# Mutations in a minibinder against a Psychromonas DUF4174 protein

The target is a DUF4174 domain-containing protein from Psychromonas.

Target sequence: MLKIEAKYFKYITLVMSFLLSTFVYSDQEELLNIEQLLWENRIILIYLSNEDNGDDIENKRLLTKYKAQINERELIWFIIKESEIMTNYPNKLSNEFISNTKNRFPIERNKVLLIGKDGGIKAKGAELNLNFIFEEVDSMPMRQQEIKNSIE

Starting binder sequence: MAERAGFVREFVLDDPMLRAYAARLRELGFETPREELERVLRELTADGRDPPPPEVVIERLAR

A model of the two together, with the target as the first chain:
Amino acid sequence: MLKIEAKYFKYITLVMSFLLSTFVYSDQEELLNIEQLLWENRIILIYLSNEDNGDDIENKRLLTKYKAQINERELIWFIIKESEIMTNYPNKLSNEFISNTKNRFPIERNKVLLIGKDGGIKAKGAELNLNFIFEEVDSMPMRQQEIKNSIE
Amino acid sequence: MAERAGFVREFVLDDPMLRAYAARLRELGFETPREELERVLRELTADGRDPPPPEVVIERLAR
């Protein structure tokens, strides 16, 4: 029989409640659409054709180089080709994710979109510009409050 | 061919964004007519700034 000292019982309850919450989120196996990330993440959408090999290499280089700054701002990125997708999202994407995303954010001349936590487009351009994106995110009242609420 | 590389700031208060705010406010226990939410969000973004957190929007609507 396991013996648990009374002073640890409340921590076990807190840990169990936290684990239950994370299990619920972790058991949400597939991201169906970007709307499931509202109020949690900002999003970078990058639309590429299969012929954009140079841009693909450069985008991956930049997204790897600035991983810490991306994570600090709660940015999830998606590189979407015709039938392929790459992302820093930690869980699986549904088979419908690409089509759902293209329906919500149709491909236009500007292939790169910054999407806020409210699901709105905040910036767009023809190619990835992380310095612009970081400055834009940092100017947002919601980001400024996040910085104020945390110590970095 | 070198494309004109650039990122431009764009903010459009559109219907999906208004629905996202309405749903979030409802989750936080605050219901409001769509017209009032849009009016307040347009006021809070009139200078081109991104909207404030939902809790600030609720505070403004509750006046």

All structures and effects described here are computed predictions rather than measurements.

## Aspartate in place of Glu10, lysine in place of Arg24

Binder Glu10, in a loop, forms a backbone hydrogen bond with target Lys122 and a salt bridge with Lys124. Arg24, in the binder's first helix, rests against target Trp39. The pair is predicted to impair binding severely, so the starting sequence remains the working design. The mutant cannot be placed reliably on the target. Both charges are conserved, which suggests that side-chain shape or backbone preference matters.

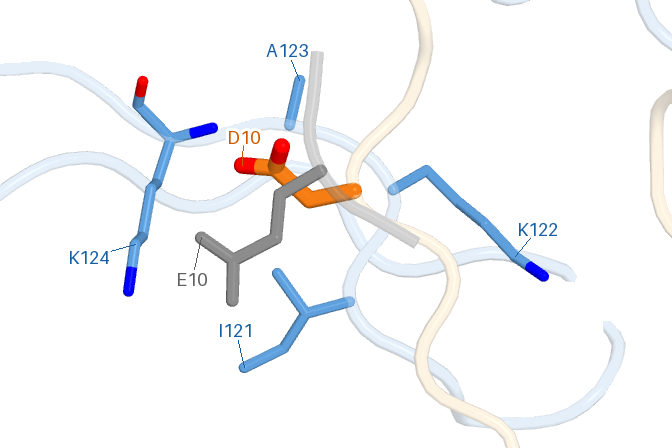
Aspartate in place of Glu10, overlaid on the earlier pose near target Lys122 and Lys124, with the old side chain gray, the new orange and target residues blue. Dashes in these pictures mark polar contacts in a single prediction; a bond that most other predictions lack is treated as absent in the text.

## Alanine in place of Tyr21, glutamate in place of Asp50

Tyr21, in the first helix, touches target Trp39 and Asp118. Loop residue Asp50 contacts target Met140 and pairs with Lys122, close to the like-charged Asp118. Predicted binding is essentially unchanged, and neither mutation is kept. The binder sits differently, with Ala21 still touching Trp39 and Glu50 preserving the salt bridge, which may explain the tolerance.

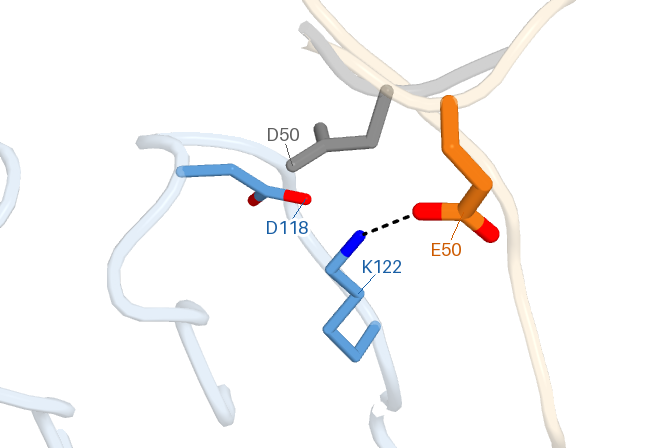
Glutamate in place of Asp50 near target Asp118 and Lys122, with the old binder overlaid on the new pose.

## Tyrosine in place of Phe7, glutamate in place of Val8

Loop residue Phe7 lies against a target patch that includes Val112, Gly125 and Phe132, while Val8 bonds backbone to backbone with target Lys124. This mutant is predicted to strengthen binding and becomes the working design. Tyr7 retains most of the ring contacts and adds hydrogen bonds to the backbone of target Glu127 and Asn129; Glu8 keeps the bond to Lys124. The new hydroxyl is a plausible contributor, although the two mutations are not tested separately.

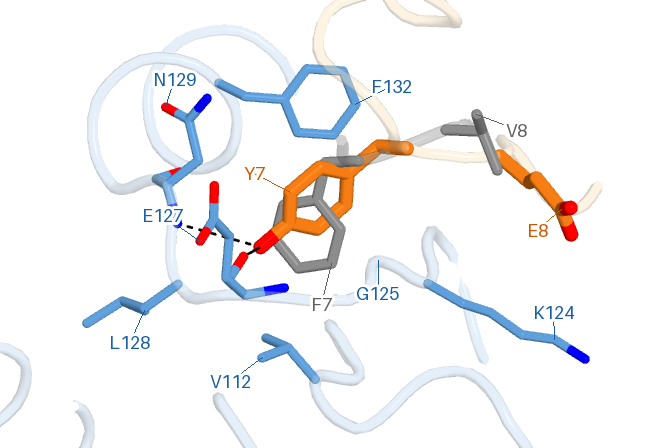
Tyrosine and glutamate in place of Phe7 and Val8, with target Val112, Lys124, Glu127, Asn129 and Phe132.

## Phenylalanine in place of Arg4, tyrosine in place of Asp50

Loop residue Arg4 only grazes target Phe132, and Asp50 holds its salt bridge with target Lys122. The mutations leave predicted binding about the same and are set aside. Phe4 remains peripheral, while Tyr50 contacts target Lys122 and Met140 and hydrogen-bonds to Glu136. That bond, with relief of the repulsion from target Asp118, may offset the lost salt bridge.

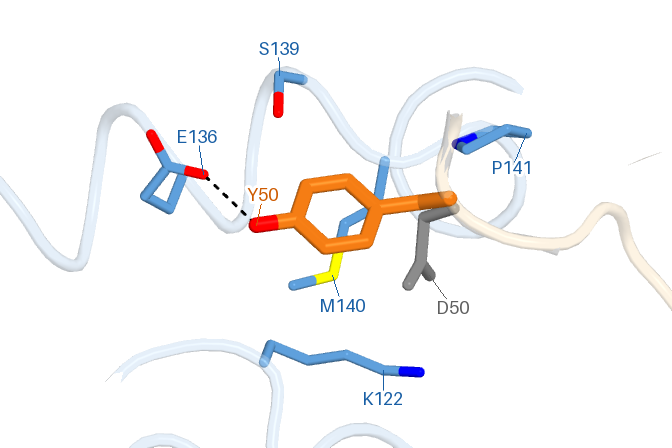
Tyrosine in place of Asp50, with target Lys122, Glu136 and Met140.

## Asparagine in place of Tyr7

Binder Tyr7 covers the patch around target Val112 and Phe132 and bonds to the adjacent backbone. This single mutation is predicted to destabilize the complex greatly, and tyrosine stays. No dependable binding arrangement emerges. Asparagine can form hydrogen bonds, but probably lacks the reach and broad nonpolar face that this site needs.

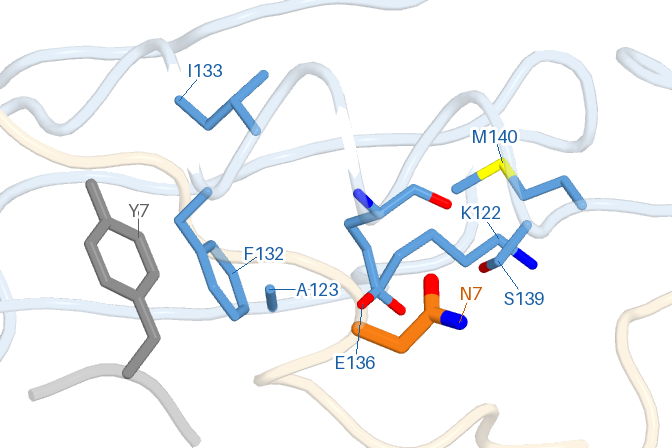
Asparagine in place of Tyr7, overlaid on the earlier pose, with target Ala123, Phe132, Ile133 and Glu136.

## Aspartate in place of Glu10, tryptophan in place of Arg24

Binder Glu10 lies along the target strand at Lys122 and Lys124, and Arg24 meets target Trp39. Predicted binding is sharply reduced, and the mutant is discarded. Its position on the target is uncertain. Suspicion falls on Asp10, shared with the first mutant, because aspartate is poorly suited to strand-like backbone pairing. Both mutants also lose Arg24, however, so the cause remains open.

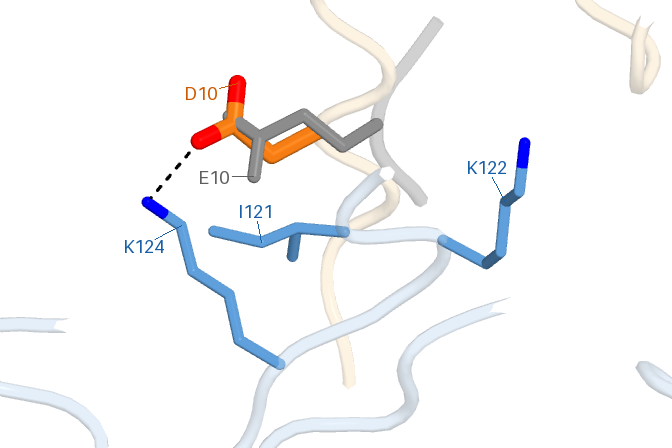
Aspartate in place of Glu10, with target Ile121, Lys122 and Lys124.

## Tryptophan in place of Glu3

Glu3, in the binder's N-terminal loop, brushes target Phe132. Predicted binding hardly moves, so the working design stands. Trp3 finds no lasting partner on the target, and its large ring presumably adds little without a surface to cover.

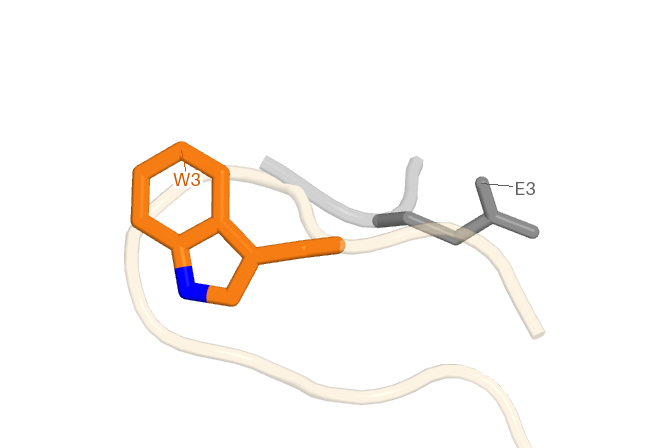
Tryptophan in place of Glu3, with no target residue near enough to draw.

## Phenylalanine in place of Arg4

Binder Arg4, in marginal contact with target Phe132, now changes alone. Predicted binding is effectively unchanged, and arginine is retained. Phe4 makes no persistent contact, suggesting that an aromatic neighbor on the target is not enough to hold a ring here.

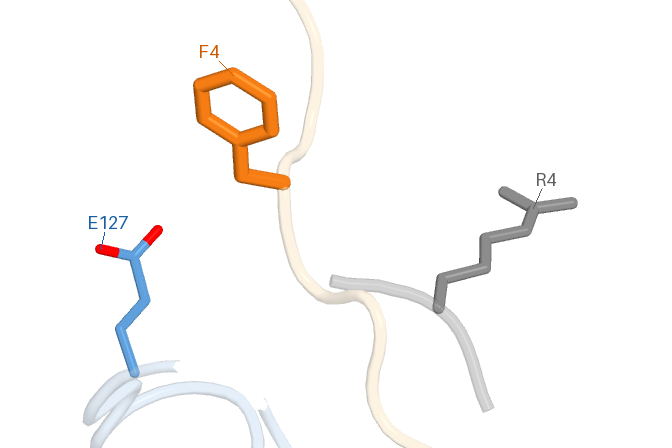
Phenylalanine in place of Arg4 near target Glu127, with the old binder overlaid on the new pose.

## Phenylalanine in place of Ala2, leucine in place of Pro51

In separate binder loops, Ala2 sits against target Phe132 and Pro51 skims target Asp118, Lys122, Pro141 and Met142. The combination is predicted to weaken binding and is dropped. Phe2 has no stable contact, and binder Arg4 meets Phe132 instead. Leu51 reaches Asp118 while binder Tyr21 loses it. Excess bulk at position 2 or loss of proline's rigidity could underlie these shifts.

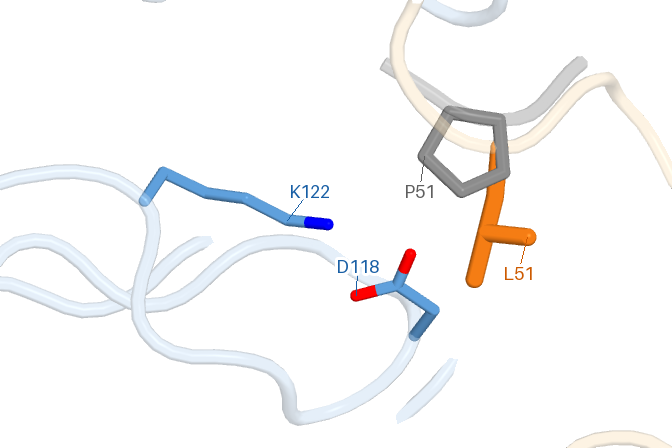
Leucine in place of Pro51, with target Asp118 and Lys122.

## Arginine in place of Glu3, glycine in place of Arg9

Binder Glu3 scarcely reaches target Phe132, whereas loop residue Arg9 forms a salt bridge with target Glu136. Together the mutations are predicted to weaken binding drastically, and neither is kept. The mutant has no well-defined placement. Glycine removes the salt bridge and may loosen the segment that follows the target strand, though Arg3 could also contribute.

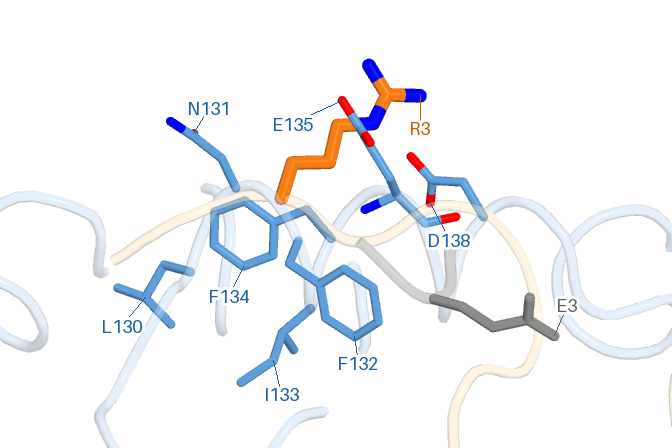
Arginine in place of Glu3, overlaid on the earlier pose near target Asn131, Phe132 and Glu135.

## Isoleucine in place of Glu10

Binder Glu10 bonds to the backbone of target Lys122 and pairs its charge with Lys124. The mutation is predicted to stabilize the complex and joins the working design. Ile10 keeps the backbone bond and the contact with Lys124 without a salt bridge; elsewhere, binder Met17 loses target Gly120. Beta-branched isoleucine probably favors an extended backbone and suits the hydrocarbon stem of the lysine, outweighing the charge pair.

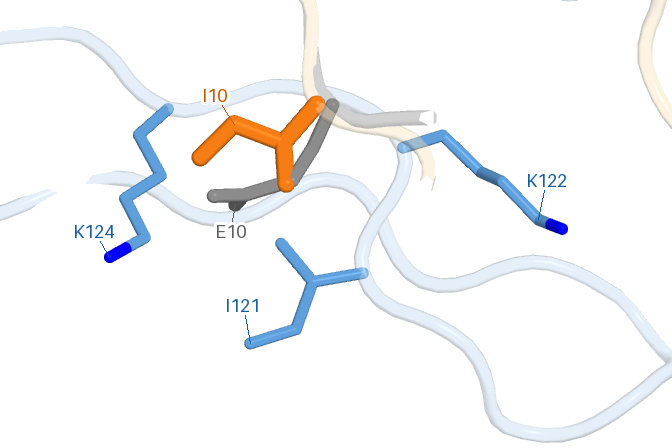
Isoleucine in place of Glu10, with target Ile121, Lys122 and Lys124.

## Leucine in place of Met17, methionine in place of Ala20

In the first helix, Met17 contacts target Asp118, and Ala20 is just within reach of target Leu38, Trp39 and Asp118. Predicted binding is reduced, so the pair is not adopted. Leu17 keeps Asp118, Met20 engages the residues alanine only approached, and binder Pro16 loses target Arg104. The larger side chain at position 20 may displace the helix even as it adds contacts.

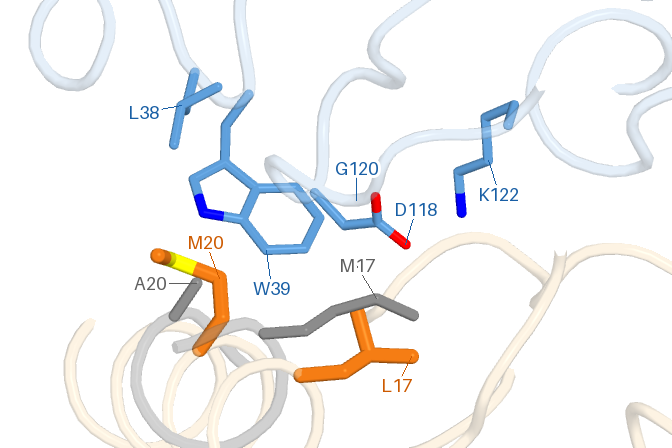
Leucine and methionine in place of Met17 and Ala20, with target Leu38, Trp39 and Asp118.

## Leucine in place of Met17, serine in place of Pro53

Binder Met17 touches target Asp118, and loop residue Pro53 rests on target Met142 and Gln145. This pair is predicted to improve binding, and both mutations enter the working design. Leu17 maintains its contact, Ser53 only grazes Met142, and binder Pro16 again loses target Arg104. These contacts do not explain the gain. Since the preceding mutant also has Leu17, the difference between them lies with Met20, Ser53 or both.

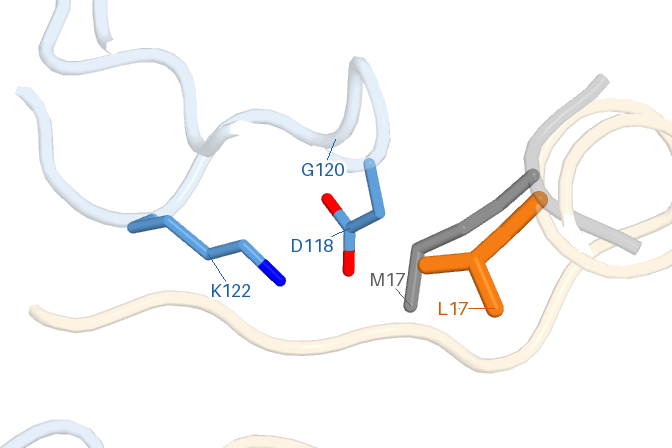
Leucine in place of Met17, with target Asp118, Gly120 and Lys122.

## Asparagine in place of Ala5, glutamate in place of Ile10

Loop residue Ala5 lightly touches target Asn129 and Phe132, while Ile10 lies against target Lys124. Predicted binding is greatly reduced, and the working design is retained. Asn5 contacts Phe132, Glu10 regains its salt bridge, and binder Arg4 forms another with target Glu136, but binder Asp50 loses target Met140. The result fits a preference for isoleucine at position 10, although Asn5 may share responsibility.

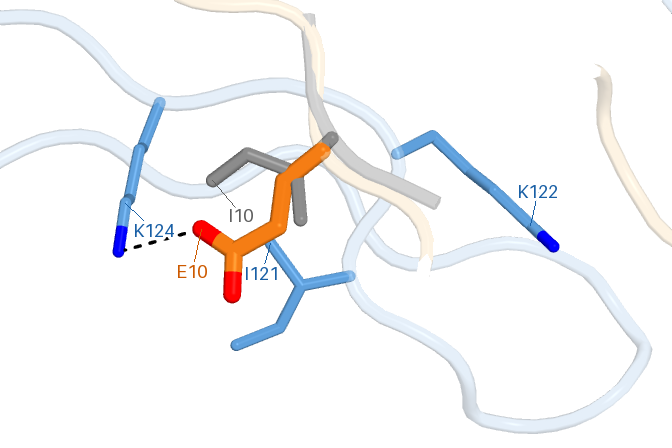
Glutamate in place of Ile10, with target Ile121, Lys122 and Lys124.

## Tyrosine in place of Asp50, alanine in place of Pro52

Binder Asp50 pairs with target Lys122 and touches Met140; Pro52, in the same loop, skirts target Pro141 and Met142. The mutant is predicted to destabilize the complex and is set aside. Tyr50 hydrogen-bonds to target Asp118 and Lys122, Ala52 stays peripheral, and binder Pro51 settles against Lys122 and Met140. Because Tyr50 was tolerated earlier, losing proline's constraint is a plausible cause, though the surrounding sequence differs.

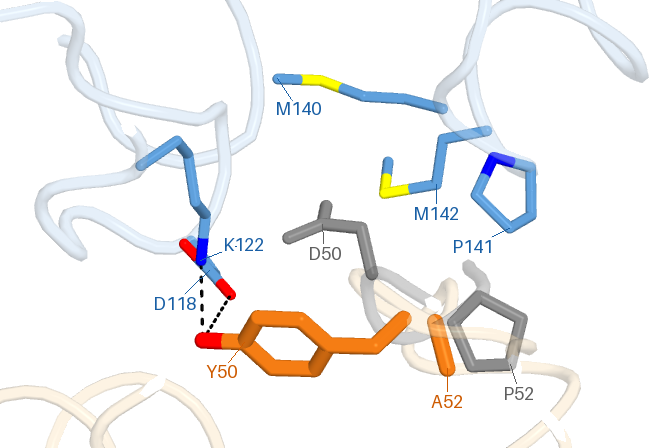
Tyrosine and alanine in place of Asp50 and Pro52, with target Asp118, Lys122, Met140 and Met142.

## Isoleucine in place of Tyr7, glutamate in place of Ile10

Binder Tyr7 contacts target Val112 and Phe132 and bonds to the backbone of Glu127 and Asn129, while Ile10 adjoins target Lys124. The mutations are predicted to impair binding severely, and neither is carried forward. No reliable bound arrangement is found. Isoleucine offers neither ring nor hydroxyl at position 7, a loss probably compounded by the return of Glu10.

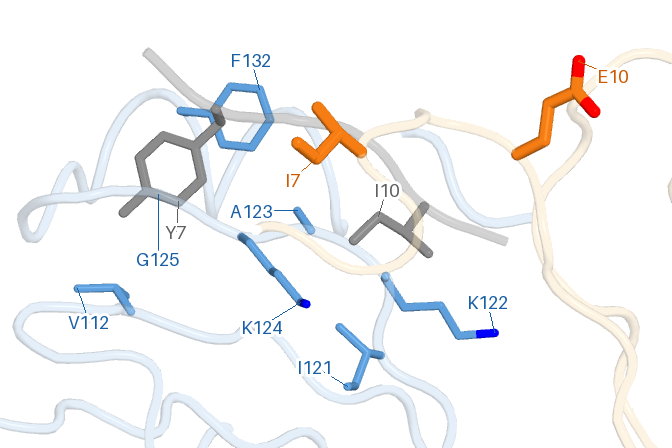
Isoleucine and glutamate in place of Tyr7 and Ile10, overlaid on the earlier pose, with target Val112, Lys122, Lys124 and Phe132.

## The resulting design and what the target favors

The best design carries Tyr7, Glu8, Ile10, Leu17 and Ser53. Its predicted binding is greatly improved over the start, and its interface is modelled with confidence.

Final binder sequence: MAERAGYERIFVLDDPLLRAYAARLRELGFETPREELERVLRELTADGRDPPSPEVVIERLAR

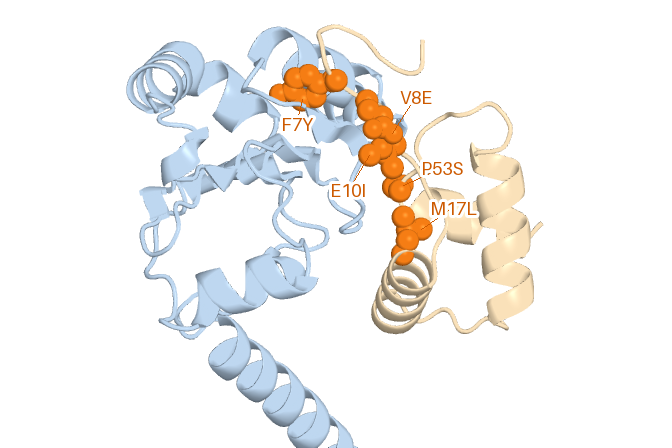
The whole final complex, with the target pale blue, the binder pale orange and side chains that differ from the start as orange spheres.

The predictions favor a binder whose residues 7 to 10 follow the target strand, with positions 8 and 10 bonding to the backbone of Lys124 and Lys122. Position 7 suits an aromatic ring against target Val112 and Phe132, with tyrosine also reaching the nearby backbone. Position 8 accommodates glutamate, position 10 prefers nonpolar, branched isoleucine to glutamate, and Arg9 appears worth keeping opposite target Glu136.

Binder Leu17, Tyr21, Arg24 and Pro54 supply rings and hydrocarbon surface around target Trp39 and Asp118. Binder Asp50 pairs with target Lys122, although that position tolerates some variation.

The predictions disfavor asparagine at position 7 and show no benefit from aromatic residues at positions 3 and 4. On the less certain evidence of paired mutations, they also discourage isoleucine at 7, glycine at 9, aspartate at 10, added bulk at 2 or 20, and replacing Arg24, Pro51 or Pro52.